The starting design is a 121-residue nanobody set against a mostly helical patch of ephrin type-A receptor 8 (EphA8).

Target sequence: GSSGSSGLTVGDWLDSIRMGRYRDHFAAGGYSSLGMVLRMNAQDVRALGITLMGHQKKILGSIQTMRAQLTSTQGSGPSSG

Starting nanobody: QVQLVESGGGLVQAGGSLRLSCAASGFTYRIILMHWYRQAPGKEREWVAAISVSSGSTHYADSVKGRFTISRDNAKNTVYLQMNSLKPEDTAVYYCNVVTRPSAGGLYQYWGQGTQVTVSS

Co-folded model of the target and the binder:
């Protein structure tokens, strides 16, 4: 990272999981960064008006994956016993 | 203490128009998002439209796009749904939904009691 305004957008992330139709839903809820998205739970996703269960699962699953990747890149110490 | 008061529902002929209102009061947390949903007899509740309080941006379900318009009054926590070119398929109970973000938690939803819209053929 060089300047502070670069990075993957919420819209880009949604497109990557074929949920780009919800770009406006996330924007309307004030989710302007992936940092905000990473904190969402199932109730938050529903509060954006995303009512289809399959879509909710896709979005939440991707958030869980991103959280795991973020903690992996922040955390060091791949240790095995 | 929190109140969502919906009004404007009723009976209207196909092709007609109707304007729904929802007045929100008693909120101690900032409202960030306001929605309209609807539920027809025997069907699942569906999302209809949303407006962001901070940006004013609006969004619609495909089934109503071009016919319905959501708006709000900046001076009040009141949201409106202008419904034009109404069809019998739009017959439903329409619910106002308000979303807040408490300072330390996630999103919190509030629901109105619903207002009946009946479109006769």
């Amino acid at each position: 990272g060089s300047s502070g305004s670069s990075g993957l957008t919420v819209g880009d992330w949604l497109d990557s999981i074929r949920m780009g139709r919800y770009r406006d839903h996330f924007a309307a809820g004030g989710y302007s960064s992936l940092g905000m998205v990473l904190r969402m739970n199932a109730q938050d996703v529903r509060a954006l008006g995303i009512t289809l269960m399959g879509h909710q699962k896709k979005i939440l699953g991707s958030i869980q994956t991103m959280r795991a990747q973020l903690t992996s890149t922040q955390g060091s110490g791949p240790s095995s016993g | 203490q929190v109140q969502l008061v919906e009004s404007g529902g009723g009976l209207v002929q196909a092709g007609g128009s109707l304007r729904l209102s929802c007045a929100a009061s008693g909120f101690t947390y900032r409202i960030i998002l306001m929605h309209w949903y609807r539920q027809a007899p025997g069907k699942e509740r569906e999302w209809v439209a949303a407006i962001s309080v901070s940006s004013g941006s609006t969004h619609y379900a495909d089934s109503v796009k071009g016919r319905f318009t959501i708006s709000r009054d900046n001076a009040k926590n009141t949201v409106y749904l202008q419904m034009n070119s109404l069809k019998p398929e739009d017959t439903a109970v329409y619910y106002c939904n308000v979303v807040t973000r408490p300072s330390a938690g996630g999103l919190y939803q509030y629901w109105g009691q619903g207002t009946q819209v009946t479109v006769s053929s």

All structures and binding effects described here are computed rather than measured. Residues are numbered sequentially along each chain, not by an antibody scheme.

From CDR3, the nanobody's Val99, Leu107 and Gln109 gather around target Ala47, while Arg101 hydrogen-bonds to the backbone of target Gly29. Leu33 of CDR1 and Ser52 of CDR2 meet target Ala28, and His59 of CDR2 rests on target Asp24. In the framework, Tyr37 lies against target Gly49 and Thr51, and Trp47 against target His25 and Gly49. Each design below is made from the best so far, called the parent.

## Design 1

If Ser52Arg + Leu107His is engineered into this binder, the target is predicted to find it a far looser partner. In the parent, Ser52 touches target Ala28, and Leu107 covers target Tyr31, Asp44 and Ala47. The variant has no reliable modelled pose, and the two effects cannot be separated. The parent stays.

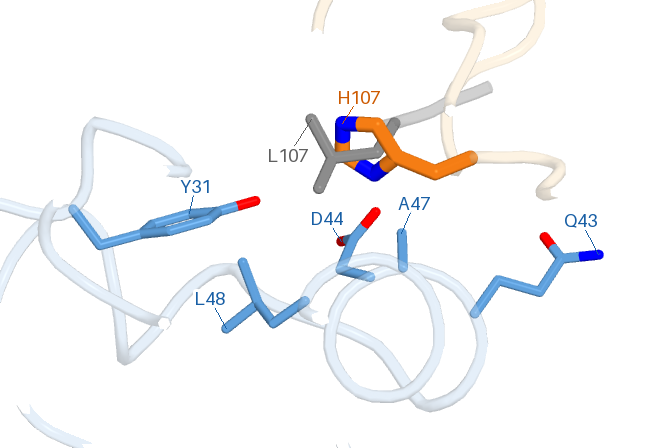
Leu107His beside target Tyr31, Asp44 and Ala47, with the old side chain gray, the new one orange and target residues blue. In every panel, a dashed line is a polar contact in that particular model; the text follows the consensus of the predictions, so the two can differ.

## Design 2

Incorporating Leu107Tyr is predicted to reduce affinity sharply. Besides its side-chain packing, Leu107 makes a backbone hydrogen bond to target Asp44. A large, rigid ring may not fit so close to the target, though the variant's contacts are uncertain. Leucine is retained.

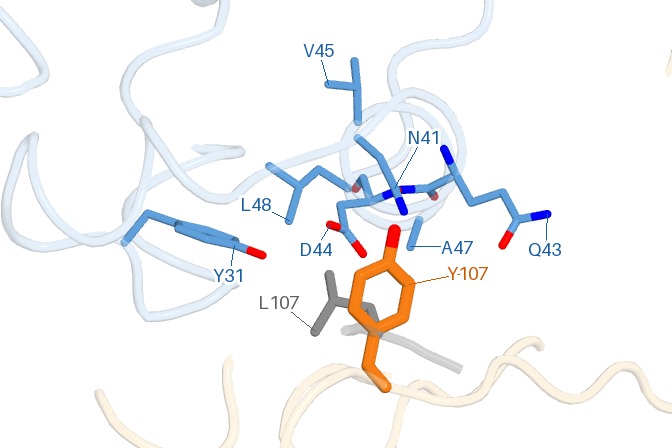
Leu107Tyr laid onto the parent's pose, near target Tyr31, Asp44 and Ala47.

## Design 3

The Leu33Ala + Leu107Tyr variant is computed to be a much worse binder than the parent. Alanine shortens the side chain that covered target Ala28 and Gly29, and no dependable complex emerges. Because Leu107Tyr is damaging alone, this shows only that alanine does not rescue it. Neither change is kept.

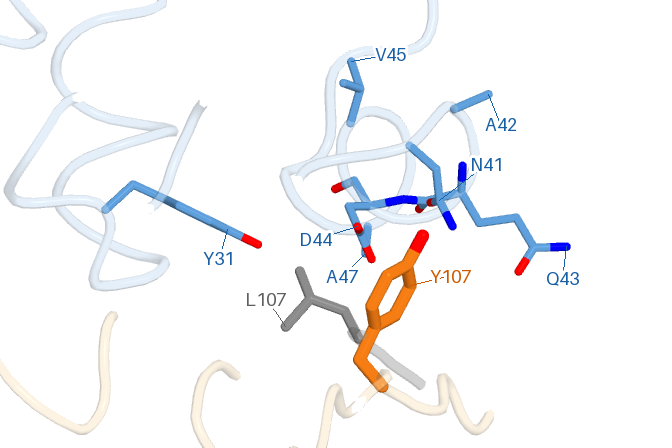
Leu107Tyr from this pair, overlaid on the parent's pose near target Tyr31, Asp44 and Ala47.

## Design 4

In predicted binding, Val99Tyr is a large step backward from the parent. The compact valine makes a nonpolar contact with target Ala47, whereas the tyrosine variant cannot be placed with confidence. The space probably suits a small side chain, and valine stays.

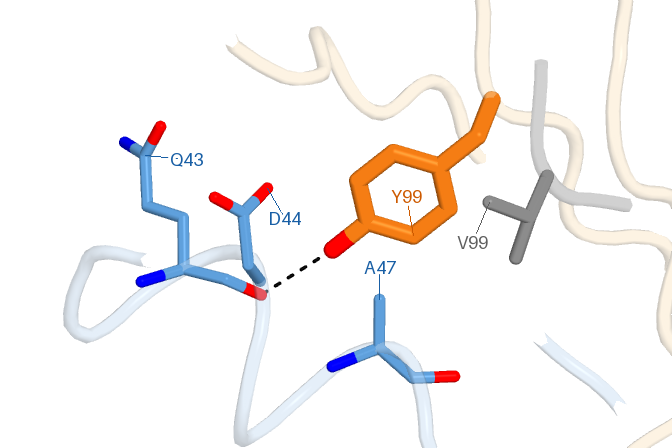
Val99Tyr beside target Gln43, Asp44 and Ala47.

## Design 5

If the binder undergoes Arg101Glu, its complex is expected to form far less readily. Arginine can donate a hydrogen bond to the backbone carbonyl of target Gly29. Glutamate cannot, and it reverses the charge, which may explain why no clear pose is found. Arginine remains.

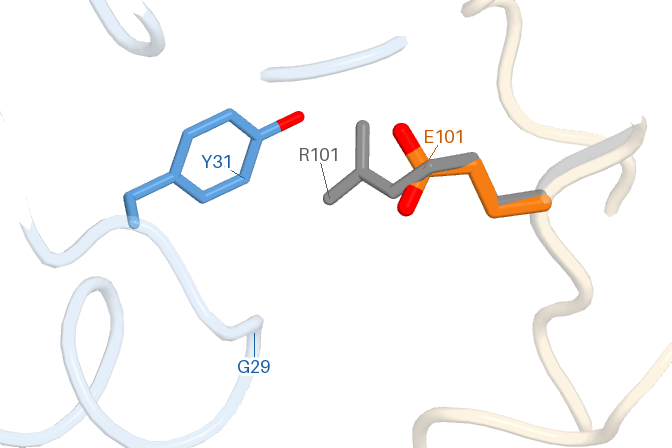
Arg101Glu laid onto the parent's pose, with target Gly29 and Tyr31.

## Design 6

The Leu107His variant's modelled grip is far looser than before. Leucine's contacts with target Tyr31, Asp44 and Ala47 give way to an uncertain arrangement. This change alone could account for design 1, and together with tyrosine it suggests that rings fit poorly here. It is discarded.

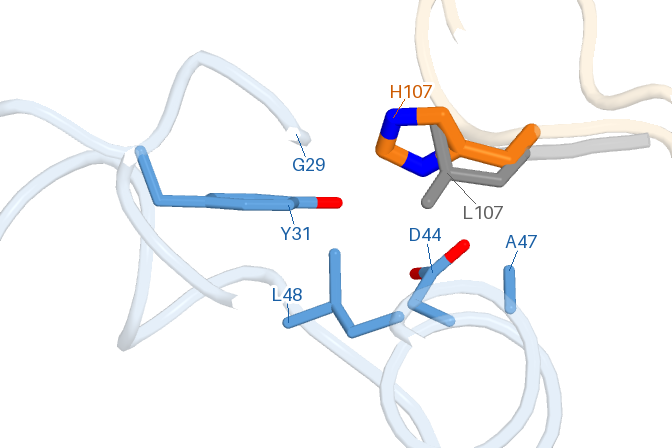
Leu107His among target Tyr31, Asp44, Ala47 and Leu48.

## Design 7

With Ser55Asn + Gln109Ser built in, the binder is predicted to be a looser partner. Binder position 55 makes no lasting contact with either side chain, while serine at 109 loses glutamine's contact with target Ala47. That loss is a plausible cause, though it is not isolated. The parent stands.

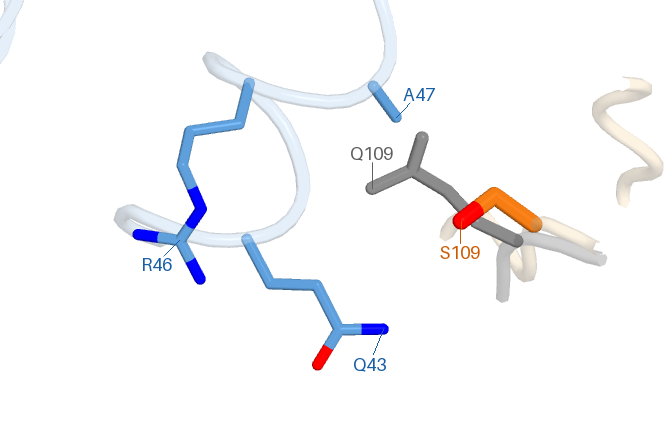
Gln109Ser near target Gln43, Arg46 and Ala47.

## Design 8

Incorporating Leu107Ser is predicted to boost affinity. Serine gives up leucine's packing against target Tyr31 and Ala47, but still touches target Asp44, keeps the backbone hydrogen bond to it and adds one from its side chain. A small hydroxyl group probably suits this carboxylate better than a hydrocarbon does. This design becomes the parent.

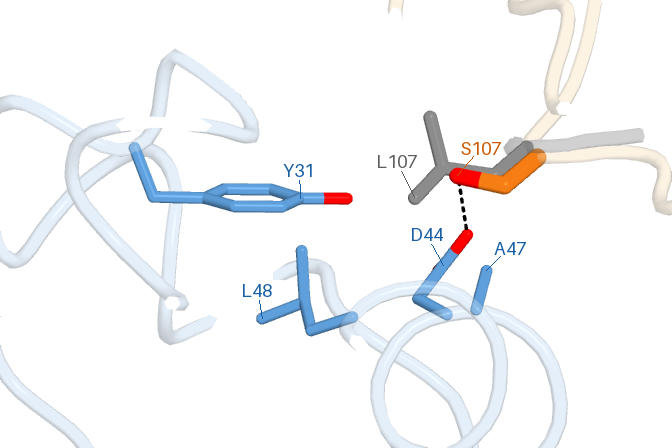
Leu107Ser beside target Tyr31, Asp44 and Ala47.

## Design 9

The Gln109Asp variant is computed to bind much worse than the parent. Aspartate leaves target Ala47 and only grazes target Gln43 and Arg46. Elsewhere, binder His35 and Ser107 gain hydrogen bonds to target Ala47 and Gln43 respectively, while binder Leu33 loses target Gly29. The new bonds apparently do not repay the lost packing, so glutamine stays.

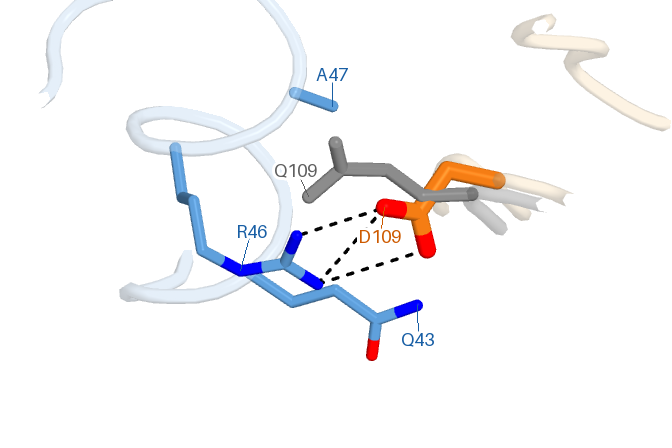
Gln109Asp with target Gln43, Arg46 and Ala47.

## Design 10

In predicted binding, Leu33Tyr + Gln109Gly is a major step backward. Tyrosine adds bulk where leucine met target Ala28 and Gly29, and glycine removes the side chain that reached target Ala47. Either could explain the lack of a convincing pose, and both are dropped.

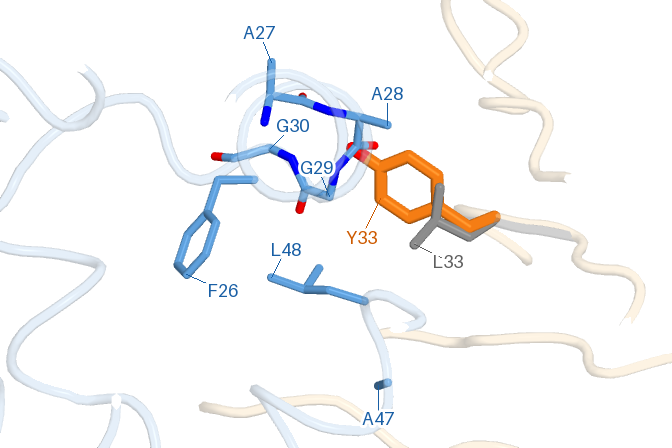
Leu33Tyr overlaid on the parent's pose, near target Ala28, Gly29 and Leu48.

## Design 11

If the binder undergoes Ser57Lys + Tyr108Gln, its complex is expected to form more readily. Binder position 57 has no steady target contact before or after, and position 108 goes from none to merely brushing target Gln43. These contacts do not explain the gain, and neither change can be credited alone. Both pass into the new parent.

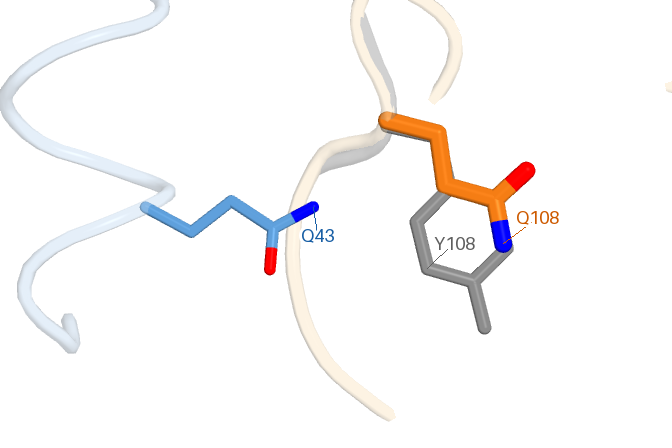
Tyr108Gln beside target Gln43.

## Design 12

The Gly106Asp variant's modelled grip is much looser than before. This CDR3 glycine lightly touches target Asn41 and Asp44, while the variant has no well-defined pose. Aspartate may be repelled by target Asp44, or may disfavor a loop shape that glycine allows. Glycine is kept.

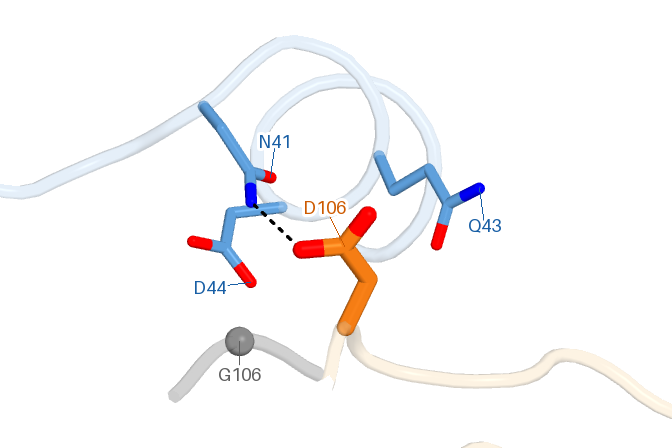
Gly106Asp near target Asn41, Gln43 and Asp44.

## Design 13

If His35Leu + His59Tyr is introduced, the target is predicted to find the binder a far looser partner. In the parent, His35 lies against target Leu48, and His59 against target Asp24 and His25. One change removes a polar ring and the other enlarges one, but without a trustworthy pose the cause stays open. Neither is adopted.

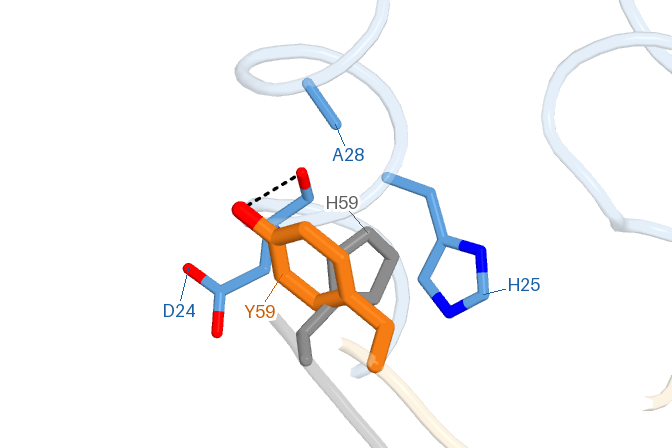
His59Tyr with target Asp24, His25 and Ala28.

## Design 14

Incorporating Ile32Pro + Leu33Tyr is predicted to reduce affinity greatly. Binder Ile32 only skims target Ala28 and Gly29, whereas Leu33 sits against both and against target Leu48. Proline may distort CDR1 and tyrosine may crowd the site, though the new contacts are unresolved. The parent is unchanged.

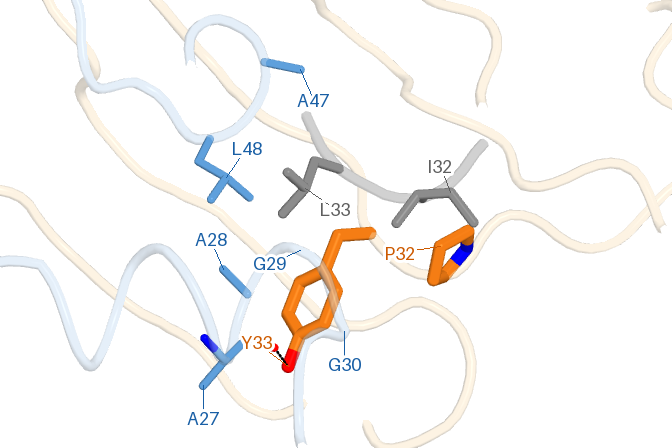
Ile32Pro + Leu33Tyr near target Ala28, Gly29 and Leu48.

## Design 15

The Ser52Arg + Gln109Ser variant is computed to be a far worse binder than the parent. Ser52 sits close enough to hydrogen-bond to the backbone of target Ala28, probably leaving little room for arginine. Shortening Gln109 may also cost the contact with target Ala47. No reliable pose distinguishes these possibilities, and the pair is set aside.

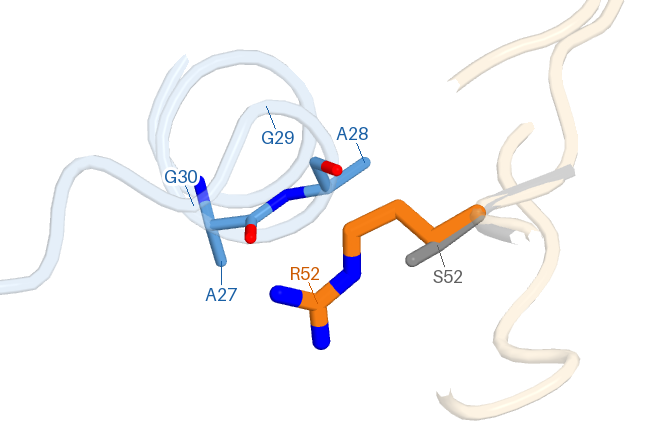
Ser52Arg laid onto the parent's pose, near target Ala27, Ala28 and Gly29.

## Design 16

In predicted binding, Ser52Arg + Ser107Gly falls far behind the parent. It removes the hydroxyls that bond to target Ala28 and Asp44, and the binder's placement becomes uncertain. Ser52Arg has appeared only alongside other changes, so its own cost is unknown. Both serines stay.

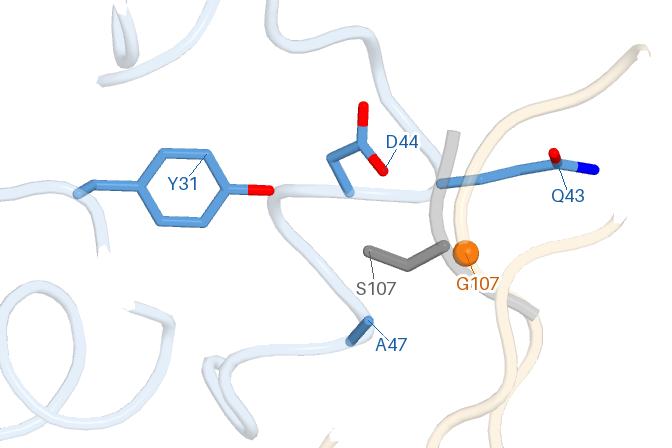
Ser107Gly beside target Tyr31, Asp44 and Ala47.

## Design 17

After Arg101Ile + Ser107Leu, the complex is expected to form much less readily. The parent's Arg101 hydrogen-bonds to target Gly29 and Tyr31 and leans on that tyrosine, while Ser107 bonds to target Asp44. No firm pose emerges, but neither hydrocarbon side chain could supply these bonds. The parent is retained.

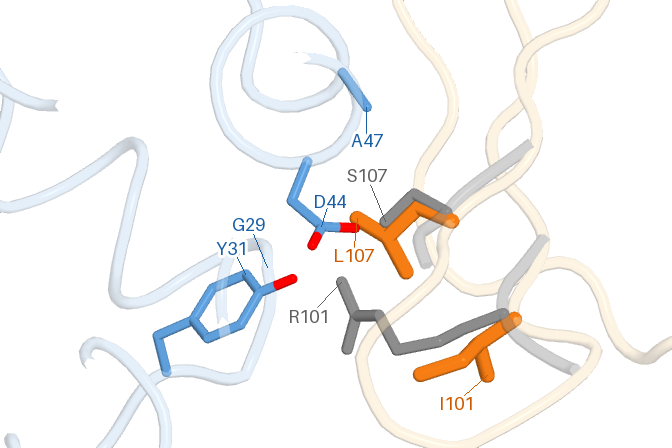
Arg101Ile + Ser107Leu overlaid on the parent's pose, with target Gly29, Tyr31 and Asp44.

## Design 18

The His59Val variant's modelled grip is tighter than before. Valine keeps histidine's contacts with target Asp24 and His25. Nearby, binder Lys57 now forms a salt bridge with target Asp24 and packs against it and target Ala27, although binder Tyr37 loses target Gly49. The smaller valine may give the lysine room to reach the carboxylate. This change is kept.

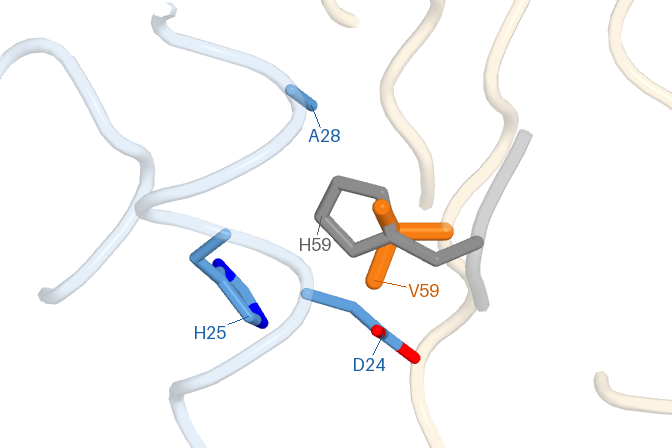
His59Val beside target Asp24, His25 and Ala28.

## What the target favors

Design 18 is the best overall. It carries Ser57Lys + His59Val + Leu107Ser + Tyr108Gln, has a confidently modelled interface and is predicted to bind far better than the start.

Final nanobody: QVQLVESGGGLVQAGGSLRLSCAASGFTYRIILMHWYRQAPGKEREWVAAISVSSGKTVYADSVKGRFTISRDNAKNTVYLQMNSLKPEDTAVYYCNVVTRPSAGGSQQYWGQGTQVTVSS

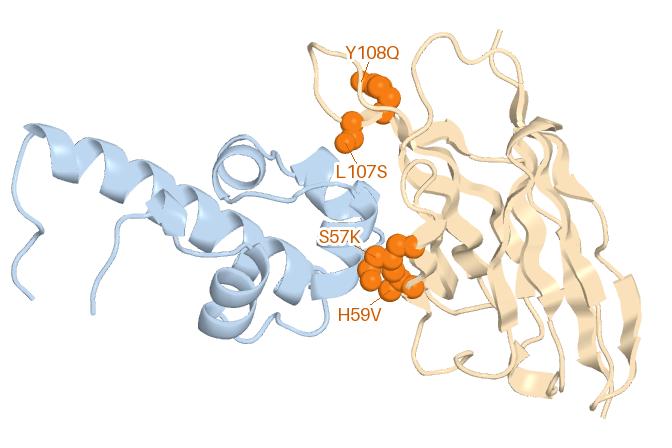
The final complex, with the target pale blue, the binder pale orange and side chains that differ from the start as orange spheres.

The predictions favor polar partners for the target's aspartates: a small hydroxyl at binder position 107 for Asp44, and a lysine at 57, beside a compact valine at 59, for Asp24. They also favor keeping hydrogen-bond donors for the target's backbone, with binder Ser52, Arg101 and His35 serving target Ala28, Gly29 and Ala47 respectively. Modestly sized side chains supply close packing, with binder Leu33 over target Ala28, Gly29 and Leu48, and binder Val99 and Gln109 on target Ala47. The framework's Tyr37 and Trp47 complete the interface but are untested.

The predictions argue against rings at binder positions 99 and 107, and against acidic residues at 101, 106 and 109. Bulky residues at 33 and 52 also look unfavorable, though that evidence comes only from paired changes.